User: How does a nanobody hold a site that mixes greasy helix faces, charged side chains and exposed loop backbone? The target is a HEPN domain-containing protein from Pyrobaculum.

Target sequence: MTLFYDFLWEAVRRPRIIIEYANQIGINLPPPPEDFYMRLEYVAKAAKLILEIERDDSVFWRSRCIDAKRFYIEASQDLREMGIVLEDFNLC

Starting nanobody: QVQLVESGGGVVQPGRSLRLSCAASGSISSFNAIGWYRQAPGKQRELVASIINAGDRTNYADSVKGRFTISRDNSKNTMYLQMNSLKPEDTAVYYCYAYRLILSGGTIDDYELYWGQGTQVTVSS

Predicted starting complex, target first:
Amino acid sequence: MTLFYDFLWEAVRRPRIIIEYANQIGINLPPPPEDFYMRLEYVAKAAKLILEIERDDSVFWRSRCIDAKRFYIEASQDLREMGIVLEDFNLC
Amino acid sequence: QVQLVESGGGVVQPGRSLRLSCAASGSISSFNAIGWYRQAPGKQRELVASIINAGDRTNYADSVKGRFTISRDNSKNTMYLQMNSLKPEDTAVYYCYAYRLILSGGTIDDYELYWGQGTQVTVSS
């Protein structure tokens, strides 16, 4: 398990950590929803935006992209049960 | 779709100033944030400065605080980066960016992210 994958799952529980991270890189995220499945969608979409804005195709960025893709696929499977369909994660 | 075009880069001696401009093909007042990133050879891409449209709040990287000032002119759909007291470590390609969130029910439905093509800033003796 990698640090960024674990960070994204923690952000579902504690959205402040991804909000603070996003602020440091020039992204102002809306307030997180209280519902667990809405938070899952929130974190999945925030992760994609973060990866796009930080993109430099380095080994470190690619490692984080792979972690985010894994999270995104798992979140997408869970969200489908609630009738929410995410766009494909095609950054890597 | 919105296009962003940077200008104002160049080669200058340390201690001099440059002003970068980023002209947008559409309204910049609708973006959630606008700003500048830079990337030097062999380094990771980093935020330089941003304006968060709600409340007009600005962010700066620690390395540029007090030397750089970001601003915007909504009537001209242009944002600016005034770079004073330039140092060799400021040498990089500077990219403007802008994003818009599309919200539904208090969550992110989608987003639009735009980048300029970059402008080179070189600070050398």

Advisor: It has to cover nonpolar surface while satisfying the polar groups it buries. Here the binder's Y37, Y97 and Y99 hydrogen-bond to the target's loop backbone, and CDR3 lies against the helix running from E41 to I53. Numbering is sequential along each chain. All structures and binding changes come from prediction, not laboratory measurement.

User: What do A33N in CDR1 and T107Y and Y111H in CDR3 do?

Advisor: Predicted binding is reduced. A33 and T107 only graze the target, while Y111 rests on its K48, L49 and E52 and hydrogen-bonds to E52. The mutant has no reliable pose, leaving the cause unclear.

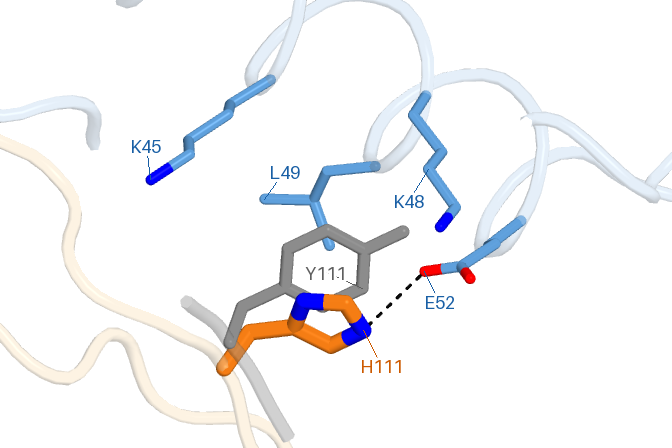
Y111H near target K45, K48, L49 and E52, with the old side chain gray, the new orange and target residues blue. Only one of the repeated predictions is pictured each time, with dashes for its possible hydrogen bonds; only those that persist from model to model count as bonds in the text.

User: And S50Q in CDR2 with Y99F in CDR3?

Advisor: That is a far poorer predicted binder, with no dependable pose. Phenylalanine lacks the hydroxyl for Y99's bond to the target's N28 backbone, and glutamine adds bulk near its G26. Either could matter.

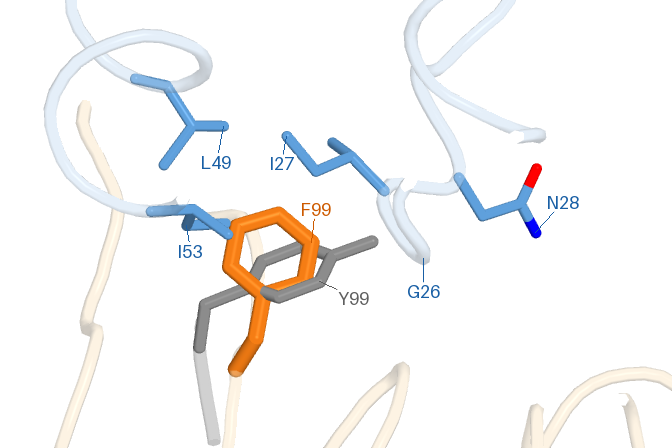
Y99F beside target G26, I27 and N28.

User: What about N59I in CDR2, plus Y99L and L113Q?

Advisor: The calculation disfavors them and finds no convincing pose. The first two remove side chains that bond to the target's N23 and N28 backbone. The third puts a polar amide against its greasy L49 and I53.

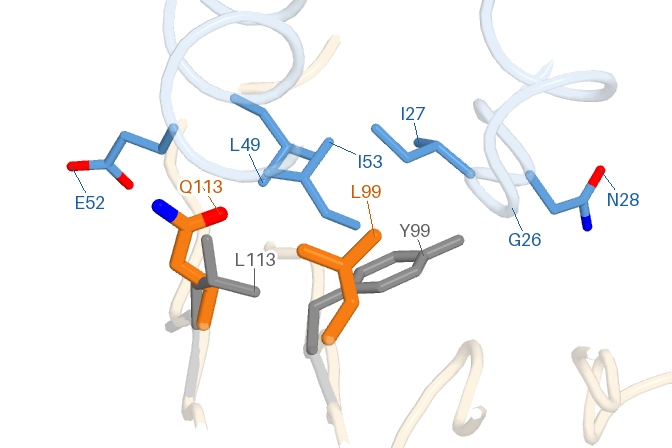
Y99L and L113Q overlaid on the earlier pose, near target I27, N28, L49 and I53.

User: Y99D with D109N?

Advisor: These are predicted to be harmful, and the pose is uncertain. Aspartate probably cannot replace the ring covering the target's I27, though the change at binder 109, whose backbone bonds to target K45, may contribute.

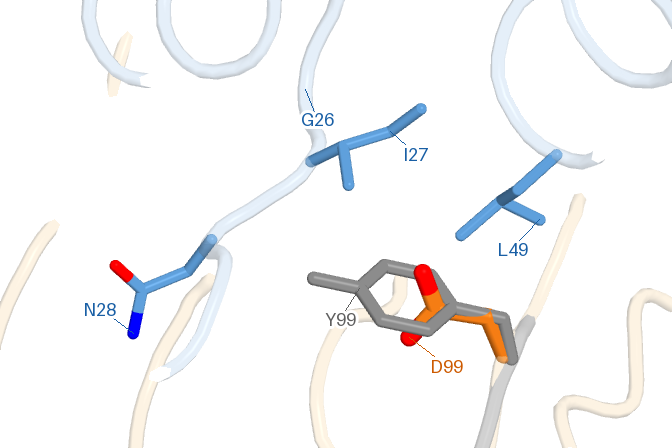
Y99D overlaid on the earlier pose, near target I27 and N28.

User: Suppose A33N and Y111H come with I108F?

Advisor: Predicted binding is improved, making this the running best. N33 bonds to the target's G26 backbone. F108 keeps target P30 and K45 and reaches A46, giving up Y42 and a backbone bond. H111 preserves the bond to target E52. The first mutant shared A33N and Y111H, which points to I108F or the absence of T107Y.

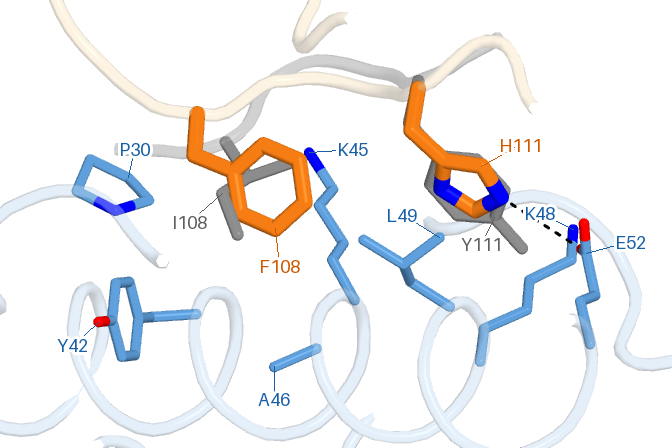
I108F and Y111H among target P30, K45, A46, L49 and E52.

User: From there, Y97L and L113Y in CDR3?

Advisor: The mutant is predicted to bind worse. Both positions still touch the target's I53, but leucine cannot make Y97's bond to its G26 backbone. That may be the cost, even though binder Y99 picks up a bond there.

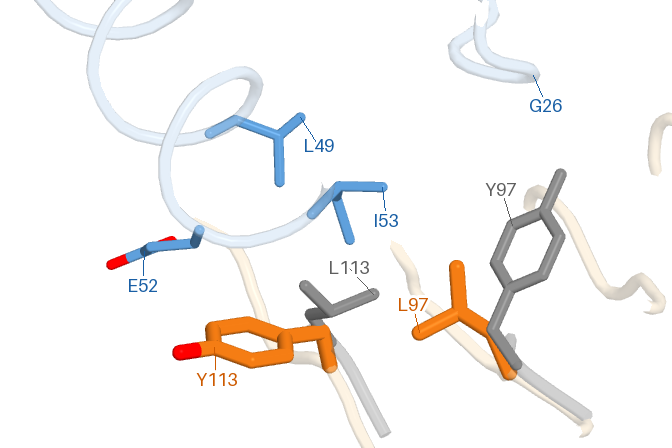
Y97L and L113Y near target G26, E52 and I53.

User: How about S50G with Y99F?

Advisor: Predicted binding is reduced. F99 stays on the target's I27 but loses L49 and the N28 backbone bond, suggesting the hydroxyl matters. Glycine also drops a faint contact and may loosen the binder's strand.

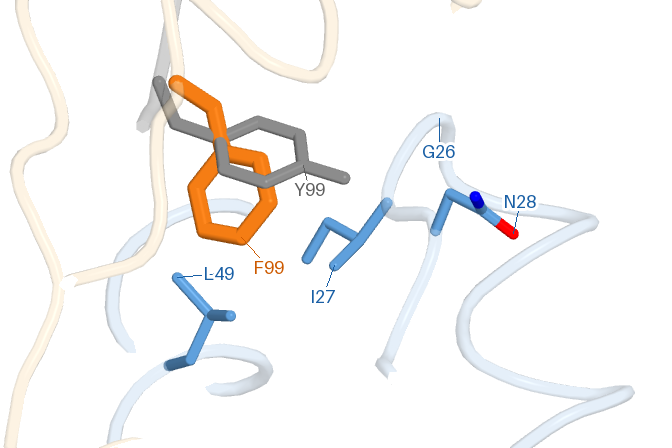
Y99F near target I27, N28 and L49.

User: What does I52S in CDR2 do alone?

Advisor: It is predicted to be helpful and joins the running best. I52 lay against the target's N28. Serine makes no lasting contact, but binder N33 now hydrogen-bonds to N28, so the smaller residue may make room for a polar partner.

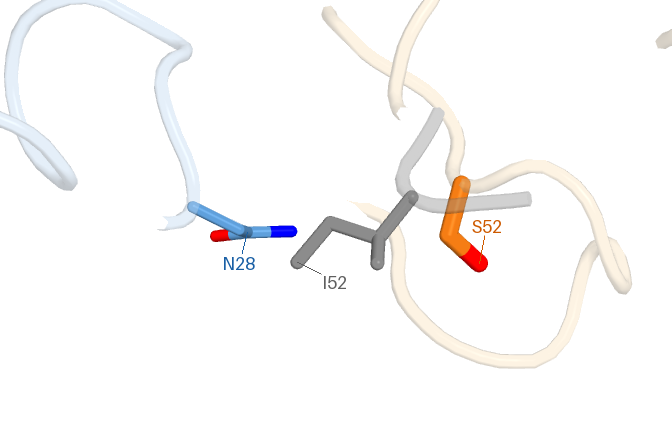
I52S beside target N28.

User: And D110P in CDR3?

Advisor: The calculation strongly disfavors it, and no reliable pose emerges. Although it removes a negative charge near the target's E87, proline restricts the backbone and lacks an amide hydrogen, which may distort the loop.

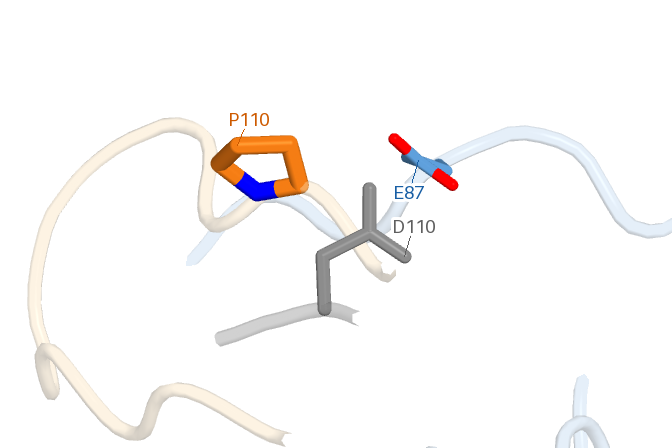
D110P near target E87.

User: What if the substitution is Y99A?

Advisor: It gives a poorer predicted binder. Alanine keeps the target's L49 but loses I27 and the N28 backbone bond. Binder N33 takes over both, yet H111 loses packing against target K48 and E52. The tyrosine seems to help seat CDR3.

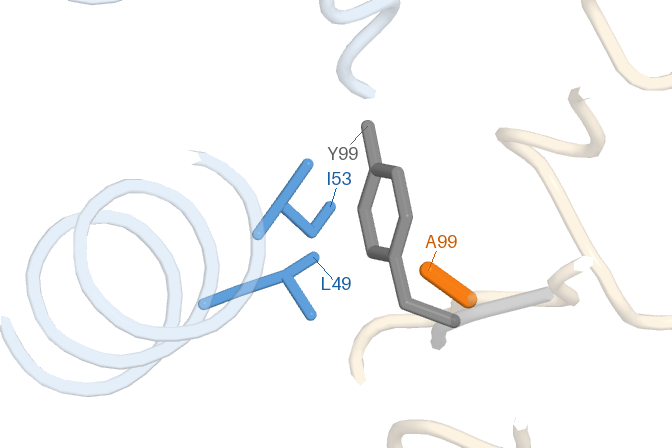
Y99A near target L49 and I53, with the old binder overlaid on the new pose.

User: F108E?

Advisor: Predicted binding is greatly reduced. The ring covered the target's P30, K45 and A46, whereas glutamate merely brushes V85. The binder shifts and loses contacts with target N23, I25 and I53. A charge probably suits this largely nonpolar patch badly.

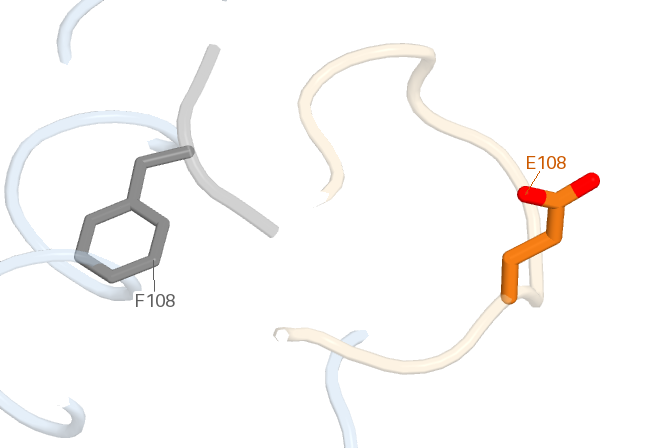
F108E with the old binder overlaid on the new pose and no target residue close enough to draw.

User: What happens with S50D, D109Q and L113I?

Advisor: They are predicted to be very harmful, leaving no trustworthy pose. D109's salt bridge to the target's K45 is ruled out, a charge arrives near its G26, and the side chain over its I53 changes shape. Their effects cannot be separated.

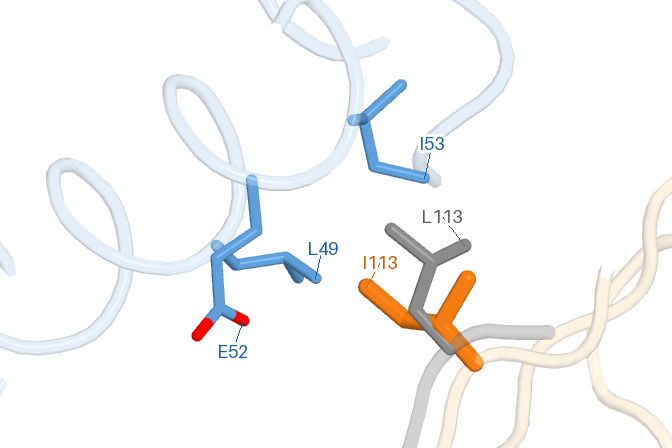
L113I near target L49, E52 and I53.

User: And F108V with H111Y?

Advisor: This mutant is predicted to bind far worse. Y111 makes the same contacts as histidine, while V108 keeps the target's P30 and K45, gains a backbone bond and loses A46. Less coverage is a plausible cause, but the contacts hardly explain so large a drop.

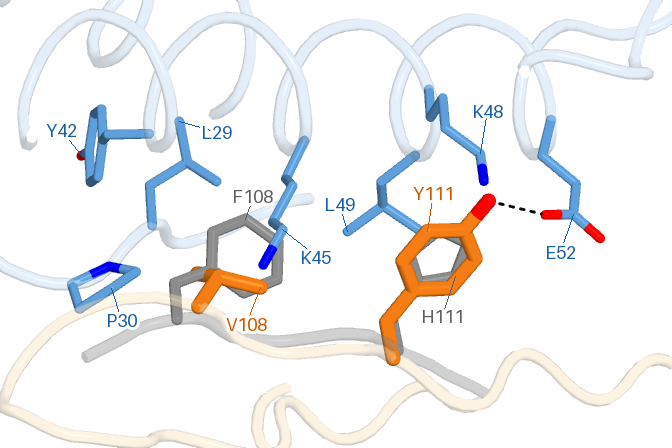
F108V and H111Y near target P30, K45, L49 and E52.

User: R57L in CDR2 with L113P?

Advisor: The pair is heavily disfavored by the calculation and has no settled pose. R57 only skims the target, while L113 sits on its E52 and I53. Proline could disrupt both that packing and the binder's backbone, making it the likelier cause.

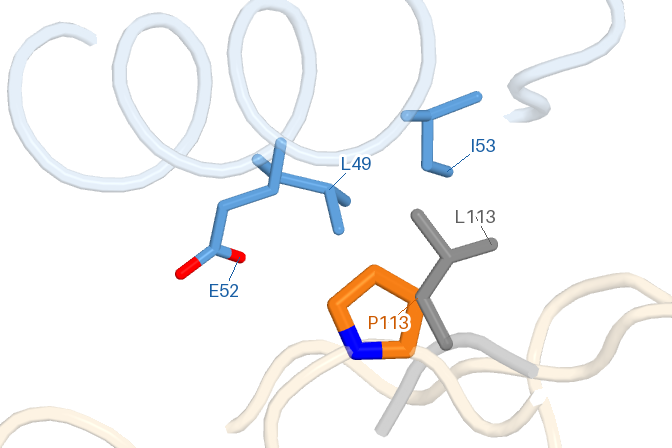
L113P near target L49, E52 and I53.

User: How do N59I, Y97N and D110L fare?

Advisor: Predicted binding is reduced. L110 removes the like charge near the target's E87 and reaches L49, but I59 and N97 lose the bonds to its N23 and G26 backbone, and N97 scarcely reaches I53. Those losses may outweigh the gain.

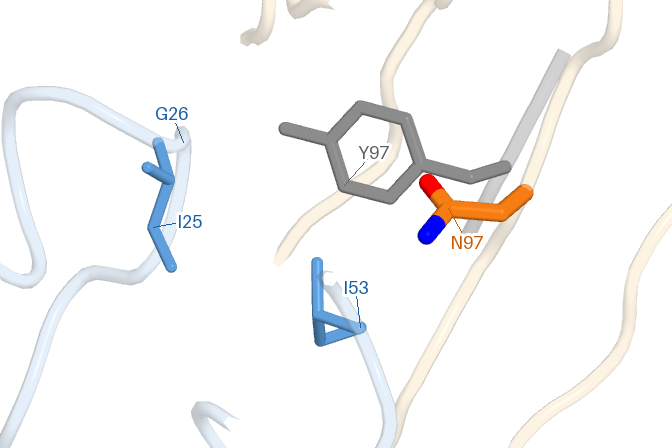
Y97N near target I25, G26 and I53.

User: What about T107Y with D109K?

Advisor: That is a far better predicted binder and becomes the running best. T107 had no lasting contact, whereas Y107 leans on the target's M38. D109 paired with target K45 but sat near the like-charged E41. K109 forms a salt bridge with E41 and keeps the backbone bond to K45. Both look useful, though neither is isolated, and T107Y also appeared in the disfavored first mutant.

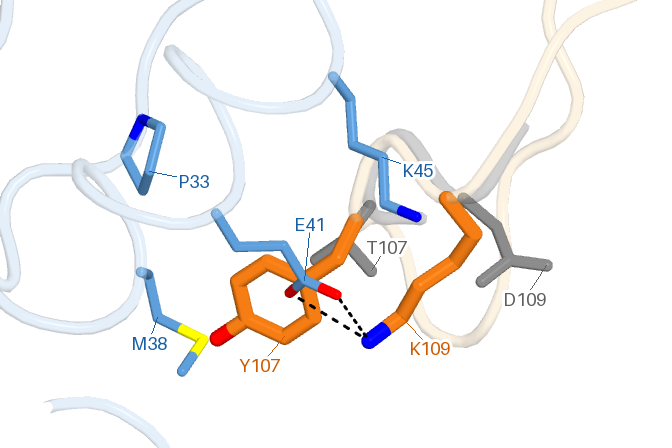
T107Y and D109K near target M38, E41 and K45.

User: And H111W?

Advisor: It is predicted to be very harmful. Tryptophan retains histidine's contacts, including the bond to the target's E52, and adds K45. The contacts do not explain the result, though the larger ring may strain the fit.

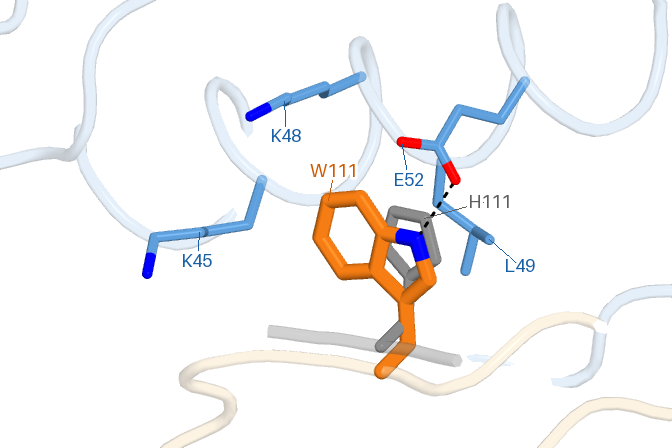
H111W near target K45, K48, L49 and E52.

User: Which design is best overall?

Advisor: The one carrying A33N, I52S, T107Y, I108F, D109K and Y111H. It is predicted to bind far better than the start, with a confidently modelled interface.

Final sequence: QVQLVESGGGVVQPGRSLRLSCAASGSISSFNNIGWYRQAPGKQRELVASISNAGDRTNYADSVKGRFTISRDNSKNTMYLQMNSLKPEDTAVYYCYAYRLILSGGYFKDHELYWGQGTQVTVSS

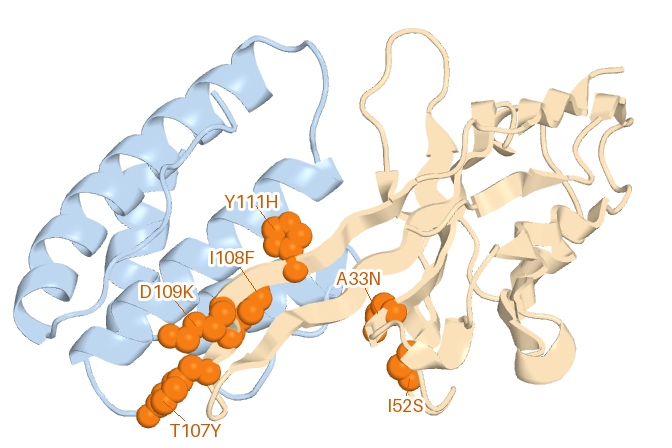
The final complex, with the target pale blue, the binder pale orange and side chains that differ from the start as orange spheres.

User: What does this target want from a binder?

Advisor: The predictions favor hydrogen bonds to the target's N23 to N28 stretch from binder N33, Y37, N59, Y97 and Y99, with a small residue at 52. Along the helix, they favor phenylalanine at 108 over target P30 and A46, histidine at 111 by target E52, and nonpolar L113 and W115 against target I53. Y107 and K109 are favored together, facing target M38 and E41.

They disfavor glutamate at binder 108, proline at 110, tryptophan at 111 and alanine at 99. Every mutant that replaces Y97, Y99 or L113, or changes S50, is also predicted to bind worse, although most carry other substitutions.